# Fitting a nanobody to a DUF5348 domain

This site on a DUF5348 domain-containing protein from *Virgibacillus siamensis* mixes acidic side chains with aromatic and aliphatic ones. A binder must cover the greasy patches without burying the neighboring charges unpaired. All structures and outcomes here are model predictions, and none comes from experiment.

Target: MTEGVMTYEYDRDAWVVEINGYQYTLFCGESFELIVGQRNIPSRLELGENWYIVMEGNVPFDLRISNVYHIYI

Starting nanobody: EVQLQASGGGLVQAGGSLRLSCAASGRTEDIIRWAWFRQAPGKEREFVTAIQVYSSYKSYTDSVKGRFTISRDNAKNTVYLEMNSLKPEDTAVYYCATRNRSSDGYSAFNRNTRYWGQGTQVTVSS

Numbering is sequential along each chain, not by an antibody scheme. Initially, the nanobody's CDR1 meets target Asp13, CDR2 covers target Leu47 and Trp51, and CDR3 reaches target Tyr8 and Glu49. Swaps are always in the nanobody, and each candidate is compared with the parent sequence, the best design so far.

## p.Gln52Ile

Gln52 in CDR2 hydrogen-bonds to target Asp13 and its backbone while lying against Leu47 and Trp51. Isoleucine here is predicted to strengthen binding and is carried forward. It touches the same residues without hydrogen bonds, suggesting that a branched hydrocarbon suits the leucine and tryptophan well enough to outweigh that loss.

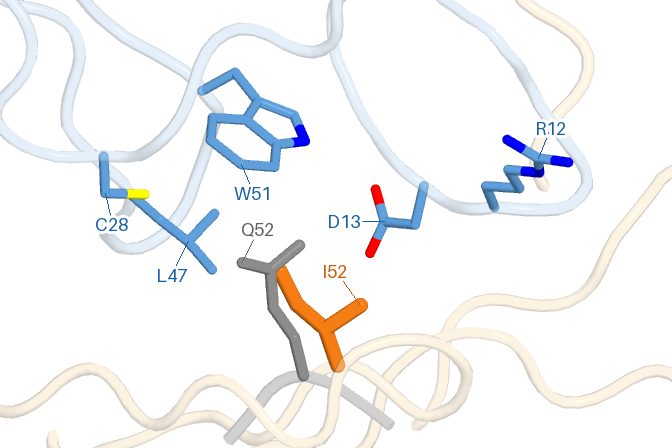
p.Gln52Ile near target Asp13, Leu47 and Trp51, with the old side chain gray, the new one orange and target residues blue. Dashes in these pictures mark polar contacts in a single prediction; the text goes by what most predictions agree on, which may be fewer bonds.

## p.Ser59Gln/p.Ser107Gln/p.Arg114Leu

Ser59 in CDR2 hydrogen-bonds to the target's Leu47 backbone. In CDR3, Ser107 grazes target Tyr10, and Arg114 forms a salt bridge and hydrogen bond with target Glu49. The candidate ranks lower. Gln59 turns to target Cys28 and Glu46, Gln107 finds no lasting partner, and Leu114 only brushes Glu49. Losing the charge pair or the serine's bond could explain the decline.

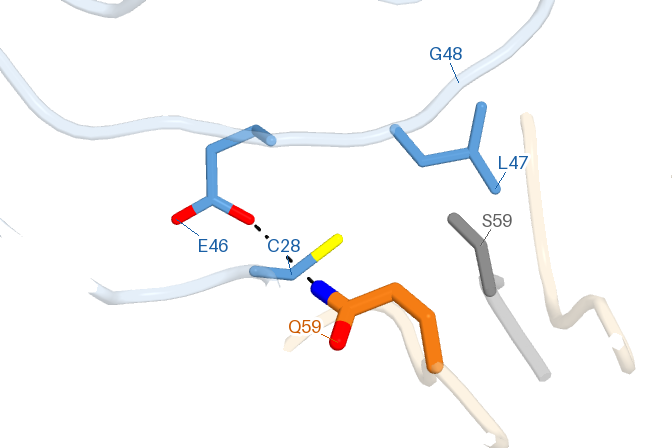
p.Ser59Gln with target Cys28, Glu46 and Leu47.

## p.Ile32Val/p.Ala50Leu/p.Asn110Phe

Ile32 in CDR1 rests against target Asp13, and Ala50 in CDR2 skims target Leu47. Asn110 in CDR3 touches target Ile65 and bonds through its backbone to Tyr10. Predicted affinity falls sharply. Val32 adds target Asp11 and Leu50 presses against Leu47, but Phe110 disengages. Losing that CDR3 attachment may matter, as may crowding at position 50.

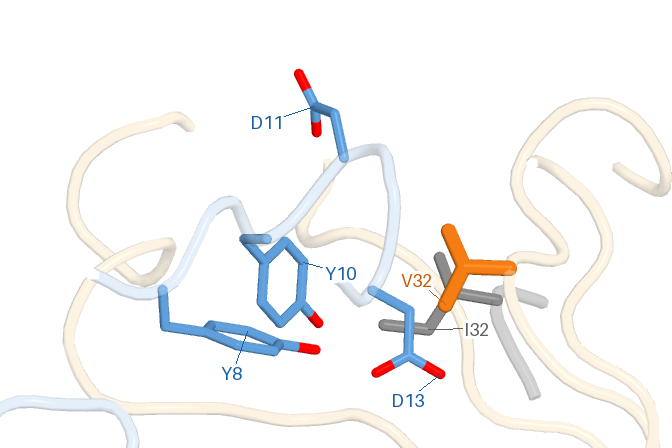
p.Ile32Val beside target Asp11 and Asp13.

## p.Ile52Leu/p.Arg111Gly/p.Asn112Asp

Ile52 spans target Asp13, Leu47 and Trp51. In CDR3, Arg111 brushes target Tyr10, while Asn112 hydrogen-bonds to target Tyr8 and touches Ile65. These swaps are predicted to weaken binding. Leu52 loses Asp13, and neither Gly111 nor Asp112 stays engaged. A carboxylate probably fits poorly beside the target's tyrosines and isoleucine.

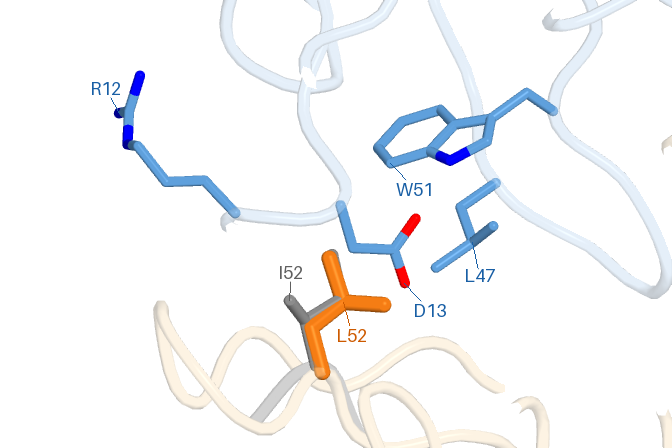
p.Ile52Leu among target Asp13, Leu47 and Trp51.

## p.Ala50Phe/p.Phe109Tyr/p.Arg111Ile

Ala50 and Arg111 only graze target Leu47 and Tyr10, respectively, and Phe109 in CDR3 has no consistent partner. The candidate ranks far lower, and the model cannot place it reliably. Both enlargements of Ala50 accompany large losses, hinting at limited room, though neither is isolated.

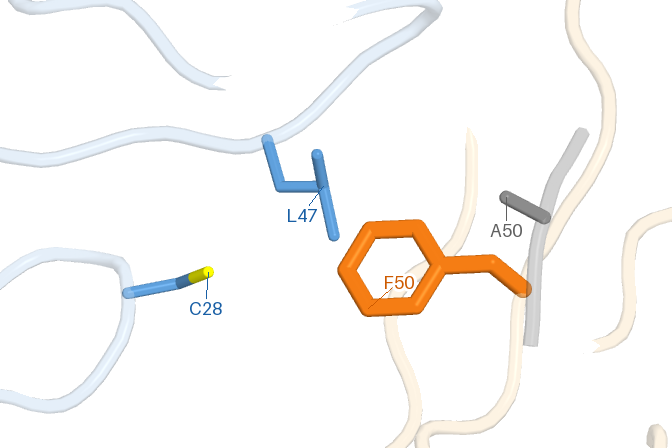
p.Ala50Phe near target Cys28 and Leu47.

## p.Tyr106Gly/p.Asn112Leu/p.Thr113Arg

Of these CDR3 residues, only Asn112 holds the target, at Tyr8 and Ile65. The combination is predicted to stabilize the complex and becomes the parent sequence. Leu112 nestles against target Tyr8, Tyr10 and Ile65, while Gly106 and Arg113 remain unengaged and nanobody Arg114 loses its salt bridge. Hydrophobic packing is a plausible source of the gain, but the other swaps could contribute by reshaping the loop.

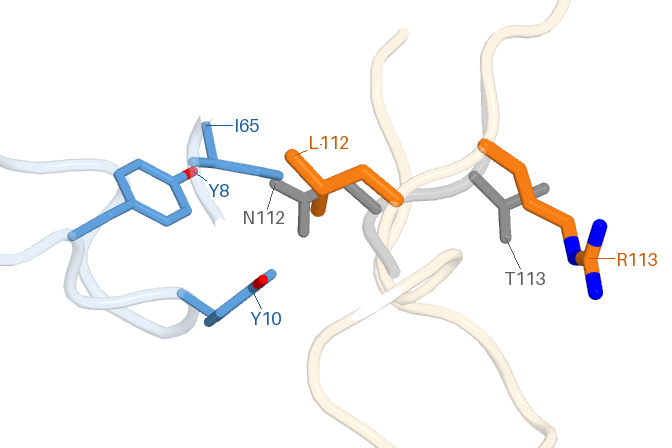
p.Asn112Leu/p.Thr113Arg with target Tyr8, Tyr10 and Ile65.

## p.Tyr57Arg/p.Arg99Tyr/p.Arg101Lys

Tyr57 in CDR2 touches target Cys28. In CDR3, Arg99 hydrogen-bonds to target Asn50, and Arg101 pairs with target Asp11. Predicted affinity rises, so all three swaps are kept. Arg57 lies against target Phe27, Tyr99 bonds to the target's Glu49 backbone, and Lys101 keeps the salt bridge while adding Tyr10.

Nanobody Arg114 regains its Glu49 salt bridge in place of a backbone hydrogen bond, Arg111 gains a backbone bond to Tyr10, and Leu112 releases Tyr8. The benefit may be spread across this rearrangement.

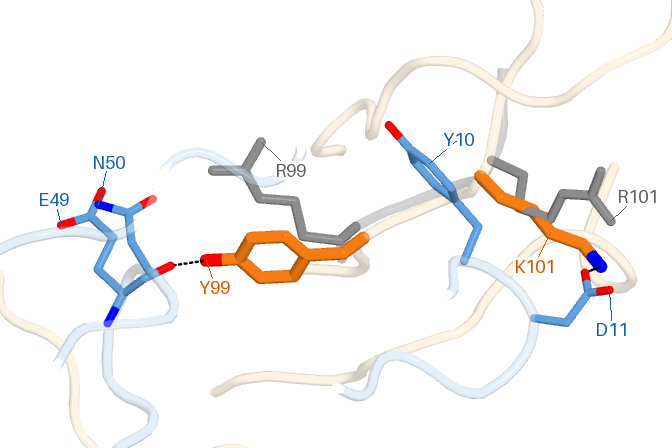
p.Arg101Lys/p.Arg99Tyr with target Tyr10, Asp11, Glu49 and Asn50.

## p.Ile32Lys/p.Arg57Trp/p.Arg111Phe

Ile32 contacts target Asp13, Arg57 meets target Phe27, and the Arg111 backbone bonds to target Tyr10. The swaps are predicted to impair binding severely. No dependable arrangement emerges, so contacts cannot show whether the added charge or the bulky rings are responsible.

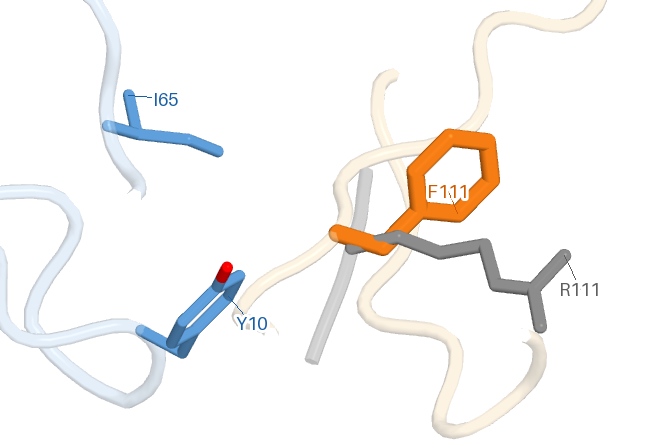
p.Arg111Phe laid onto the parent's pose, near target Tyr10 and Ile65.

## p.Ile52Pro/p.Tyr54Ser/p.Tyr99Arg

Ile52 covers target Leu47 and Trp51, its CDR2 neighbor Tyr54 leans on target Arg12, and Tyr99 bonds to the target's Glu49 backbone. This candidate ranks much lower, with its placement uncertain. Proline may distort CDR2 just as serine removes a broad contact surface.

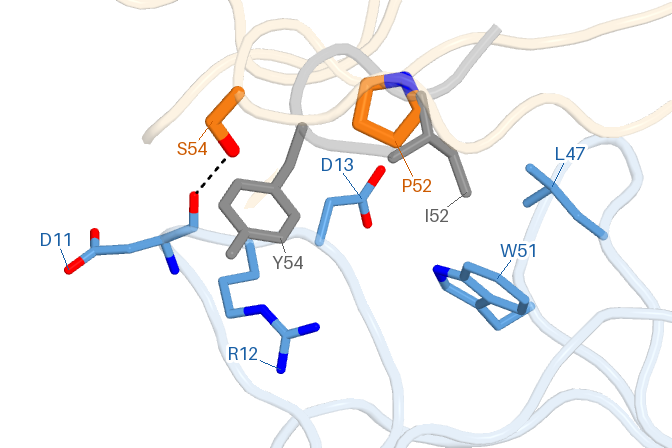
p.Ile52Pro/p.Tyr54Ser near target Arg12, Leu47 and Trp51.

## p.Tyr54Ala

Here the ring lying against target Arg12 is trimmed with no other swap. Predicted affinity falls. Ala54 still touches Arg12, but nanobody residues 109 to 111 lose their hold on target Tyr10, and Asn110 bonds to target Ser66. The ring may offer the arginine a favorable flat face and help orient the whole nanobody.

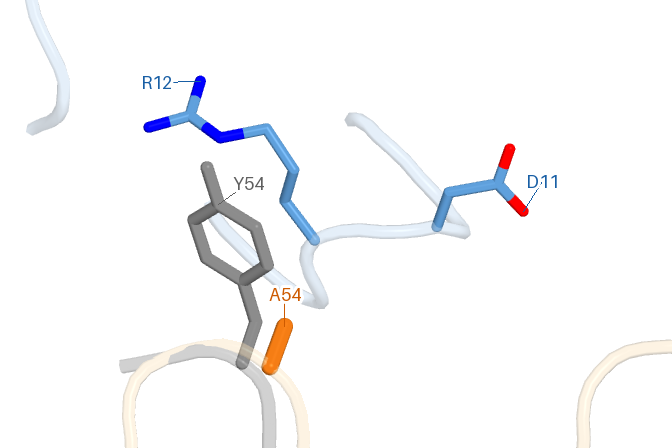
p.Tyr54Ala beside target Asp11 and Arg12.

## p.Arg33Gly/p.Tyr54Asn/p.Ser59Asp

Arg33 in CDR1 forms a salt bridge with target Asp13 and touches Leu47. Tyr54 meets target Arg12, and Ser59 bonds to the target's Leu47 backbone. Together the swaps are predicted to destabilize the complex greatly, and no reliable structure results. Removing a positive charge and adding a negative one probably suits this acidic site badly.

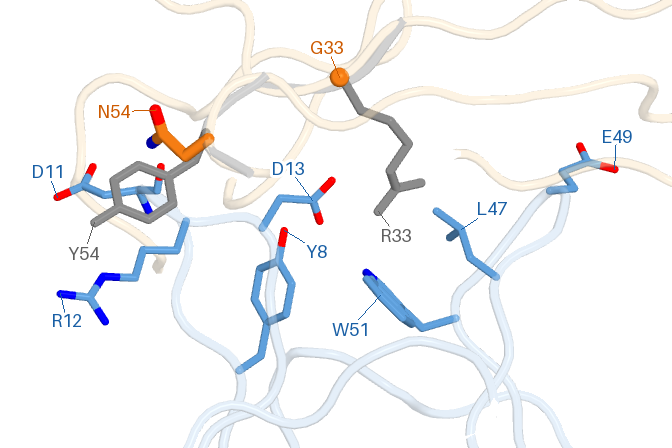
p.Arg33Gly/p.Tyr54Asn laid onto the parent's pose, with target Arg12, Asp13 and Leu47.

## p.Ile52Leu/p.Phe109Val/p.Leu112Phe

Ile52 sits against target Asp13, Leu47 and Trp51. Phe109 now touches target Tyr10, and Leu112 contacts both Tyr10 and Ile65. The candidate ranks far lower and has no trustworthy binding geometry. Every swap remains hydrophobic, which suggests that shape matters as well as greasiness.

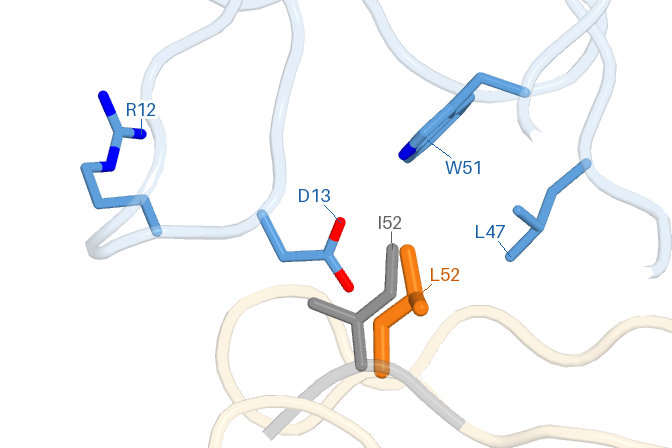
p.Ile52Leu with target Asp13, Leu47 and Trp51.

## p.Arg114Val

Arg114 lies along target Glu49 and pairs with its charge. This swap alone is predicted to weaken binding drastically, leaving the nanobody's position unresolved. Valine lacks both charge and reach, as did the earlier leucine. An earlier parent improved despite losing the salt bridge, so arginine's length and hydrogen bonding may count too.

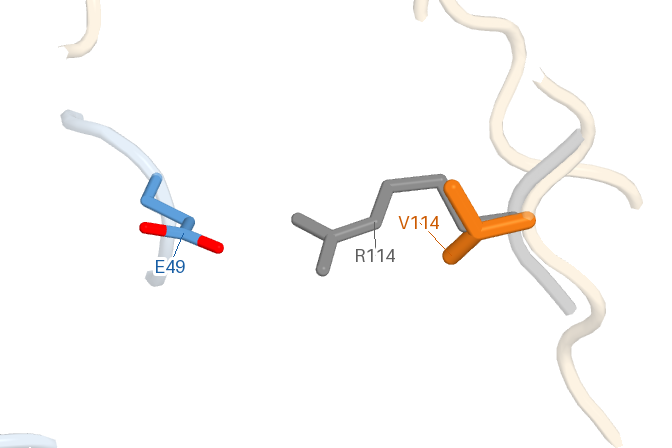
p.Arg114Val laid onto the parent's pose, beside target Glu49.

## p.Arg33Tyr/p.Arg111Trp/p.Leu112Met

Arg33 pairs with target Asp13, the Arg111 backbone holds target Tyr10, and Leu112 touches Tyr10 and Ile65. Predicted affinity drops steeply, and the model settles on no convincing complex. Tyrosine cannot replace the charge facing Asp13, although the CDR3 swaps may share responsibility.

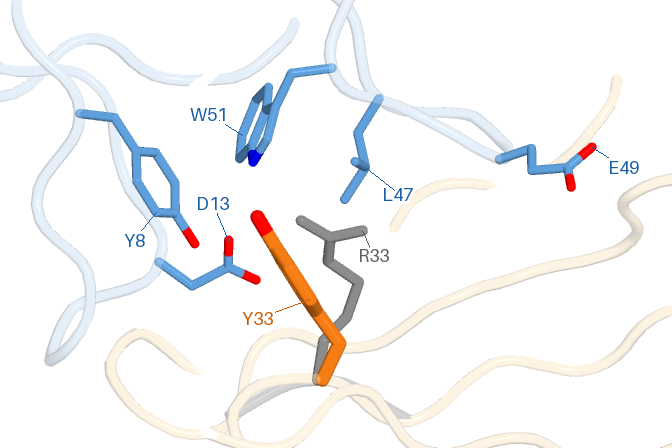
p.Arg33Tyr laid onto the parent's pose, near target Asp13 and Leu47.

## p.Ile32Met/p.Tyr99His/p.Arg111Pro

Ile32 meets target Asp13, while Tyr99 and Arg111 make backbone-mediated hydrogen bonds to target Glu49 and Tyr10, respectively. The candidate ranks lower. Met32 shifts to target Asp11 and Arg12, His99 disengages, and Pro111 settles against target Tyr8, Tyr10 and Ile65. Nanobody Lys101 also loses its Asp11 salt bridge. The new contacts apparently fail to repay these polar losses.

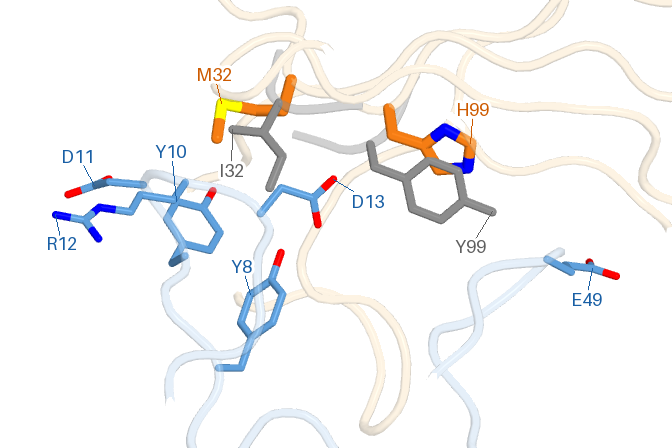
p.Ile32Met/p.Tyr99His with target Asp11, Arg12, Asp13 and Glu49.

## p.Arg33Lys/p.Ile52Leu/p.Asn110Tyr

Arg33 and Ile52 both contact target Asp13 and Leu47, and the Asn110 backbone bonds to target Tyr10. These swaps are predicted to impair binding heavily, with no credible placement. Lysine preserves the charge but not arginine's hydrogen-bonding geometry. That could matter, but Leu52 and an aromatic at 110 also appear in other losing candidates.

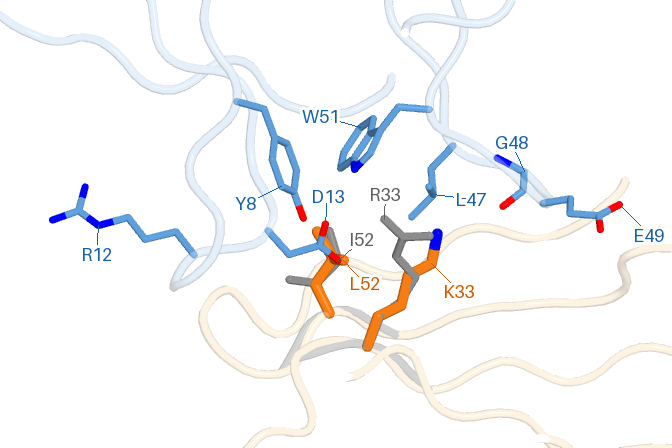
p.Arg33Lys/p.Ile52Leu laid onto the parent's pose, among target Asp13, Leu47 and Trp51.

## p.Tyr54Arg/p.Arg57Ala/p.Ser59Asn

These CDR2 residues meet target Arg12, Phe27 and Leu47, respectively. The candidate ranks much lower. Asn59 preserves the serine's contacts, Ala57 loses Phe27, and Arg54 stays against Arg12. Adjacent positive charges may repel, and nanobody Phe109 again leaves target Tyr10, as it did with Ala54.

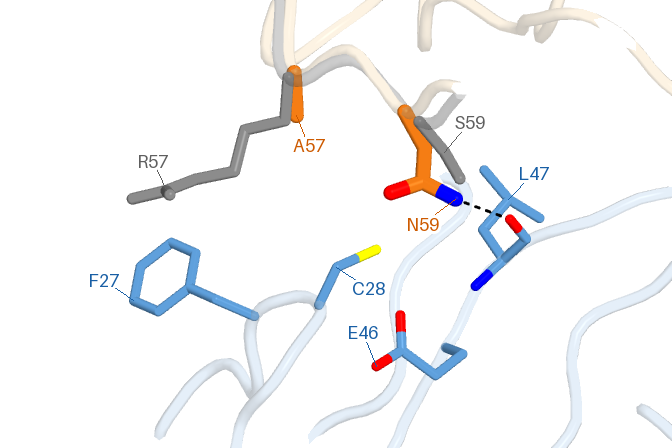
p.Ser59Asn/p.Arg57Ala with target Phe27 and Leu47.

## p.Tyr99Asn/p.Phe109Met/p.Leu112Phe

Tyr99 bonds to the target's Glu49 backbone, while Phe109 and Leu112 both touch target Tyr10. The combination is predicted to destabilize the complex. Asn99 has no lasting partner, Met109 skims target Ile65 and Ser66, and Phe112 keeps only Ile65. The backbone bonds from nanobody residues 110 and 111 also vanish, so a loosened grip on Tyr10 is a likely cause.

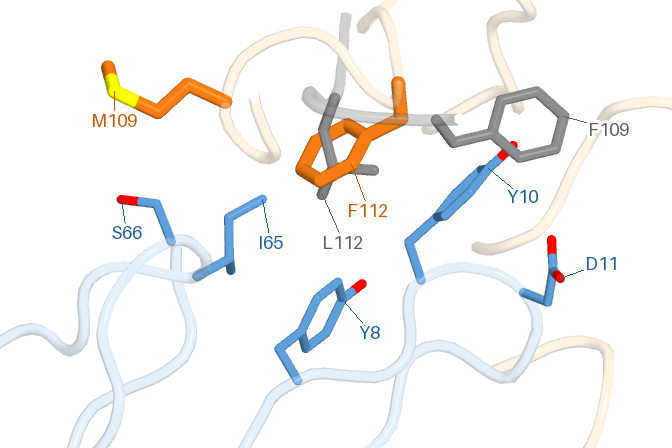
p.Leu112Phe/p.Phe109Met near target Tyr10, Ile65 and Ser66.

## p.Arg57Ser/p.Lys101Arg/p.Leu112Tyr

Arg57 touches target Phe27, Lys101 pairs with target Asp11, and Leu112 lies against target Tyr10 and Ile65. Predicted affinity falls a long way. Ser57 bonds to the target's Cys28 backbone, and Tyr112 hydrogen-bonds to target Tyr8 and the Tyr10 backbone but leaves Ile65. Arg101 merely grazes Asp11. Arginine made that salt bridge in an earlier parent, so its loss here may reflect a shifted loop.

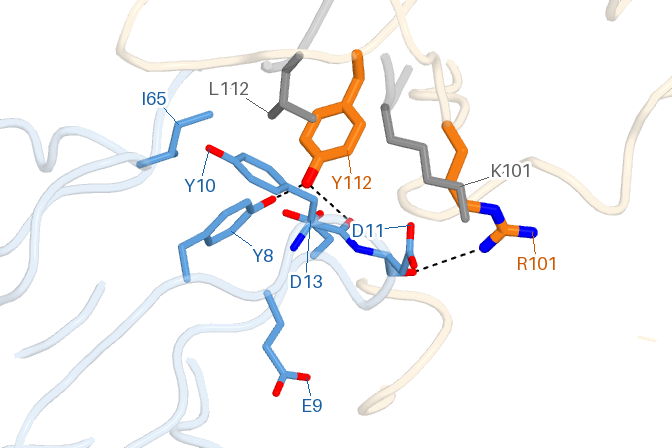
p.Leu112Tyr/p.Lys101Arg with target Tyr8, Tyr10, Asp11 and Ile65.

## p.Gln52Ile/p.Tyr57Arg/p.Arg99Tyr/p.Arg101Lys/p.Tyr106Gly/p.Asn112Leu/p.Thr113Arg

The best design carries these seven swaps. It ranks far higher than the start, and its interface is modelled with confidence.

Final nanobody: EVQLQASGGGLVQAGGSLRLSCAASGRTEDIIRWAWFRQAPGKEREFVTAIIVYSSRKSYTDSVKGRFTISRDNAKNTVYLEMNSLKPEDTAVYYCATYNKSSDGGSAFNRLRRYWGQGTQVTVSS

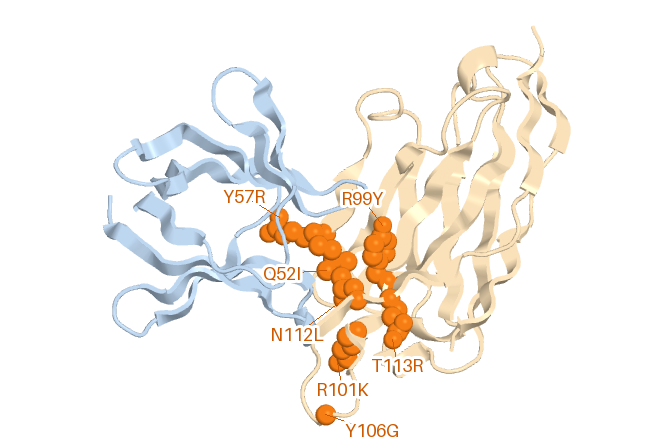
The whole final complex, with the target pale blue, the nanobody pale orange and side chains differing from the start as orange spheres.

## What this target wants

The predictions favor positive partners for the target's acids: nanobody Arg33 for Asp13, Lys101 for Asp11 and Arg114 for Glu49. Nanobody Tyr99 and framework Phe37 and Phe47 also surround that glutamate.

They also favor closely fitted nonpolar surfaces. Ile52 covers target Leu47 and Trp51, Tyr54 offers a ring to target Arg12, and Leu112 spans target Tyr10 and Ile65. Nanobody Phe109 and the backbone at 110 and 111 complete the hold on Tyr10, while Arg57 meets target Phe27 and Ser59 bonds to the target's Leu47 backbone.

Single swaps support Ile52, Tyr54 and Arg114, whereas the other preferences rest on combinations or contacts alone. With that caveat, the predictions argue against removing the charge partners, shrinking Tyr54, enlarging Ala50, adding acidic side chains at 59 or 112, and placing new aromatic rings at 110 to 112.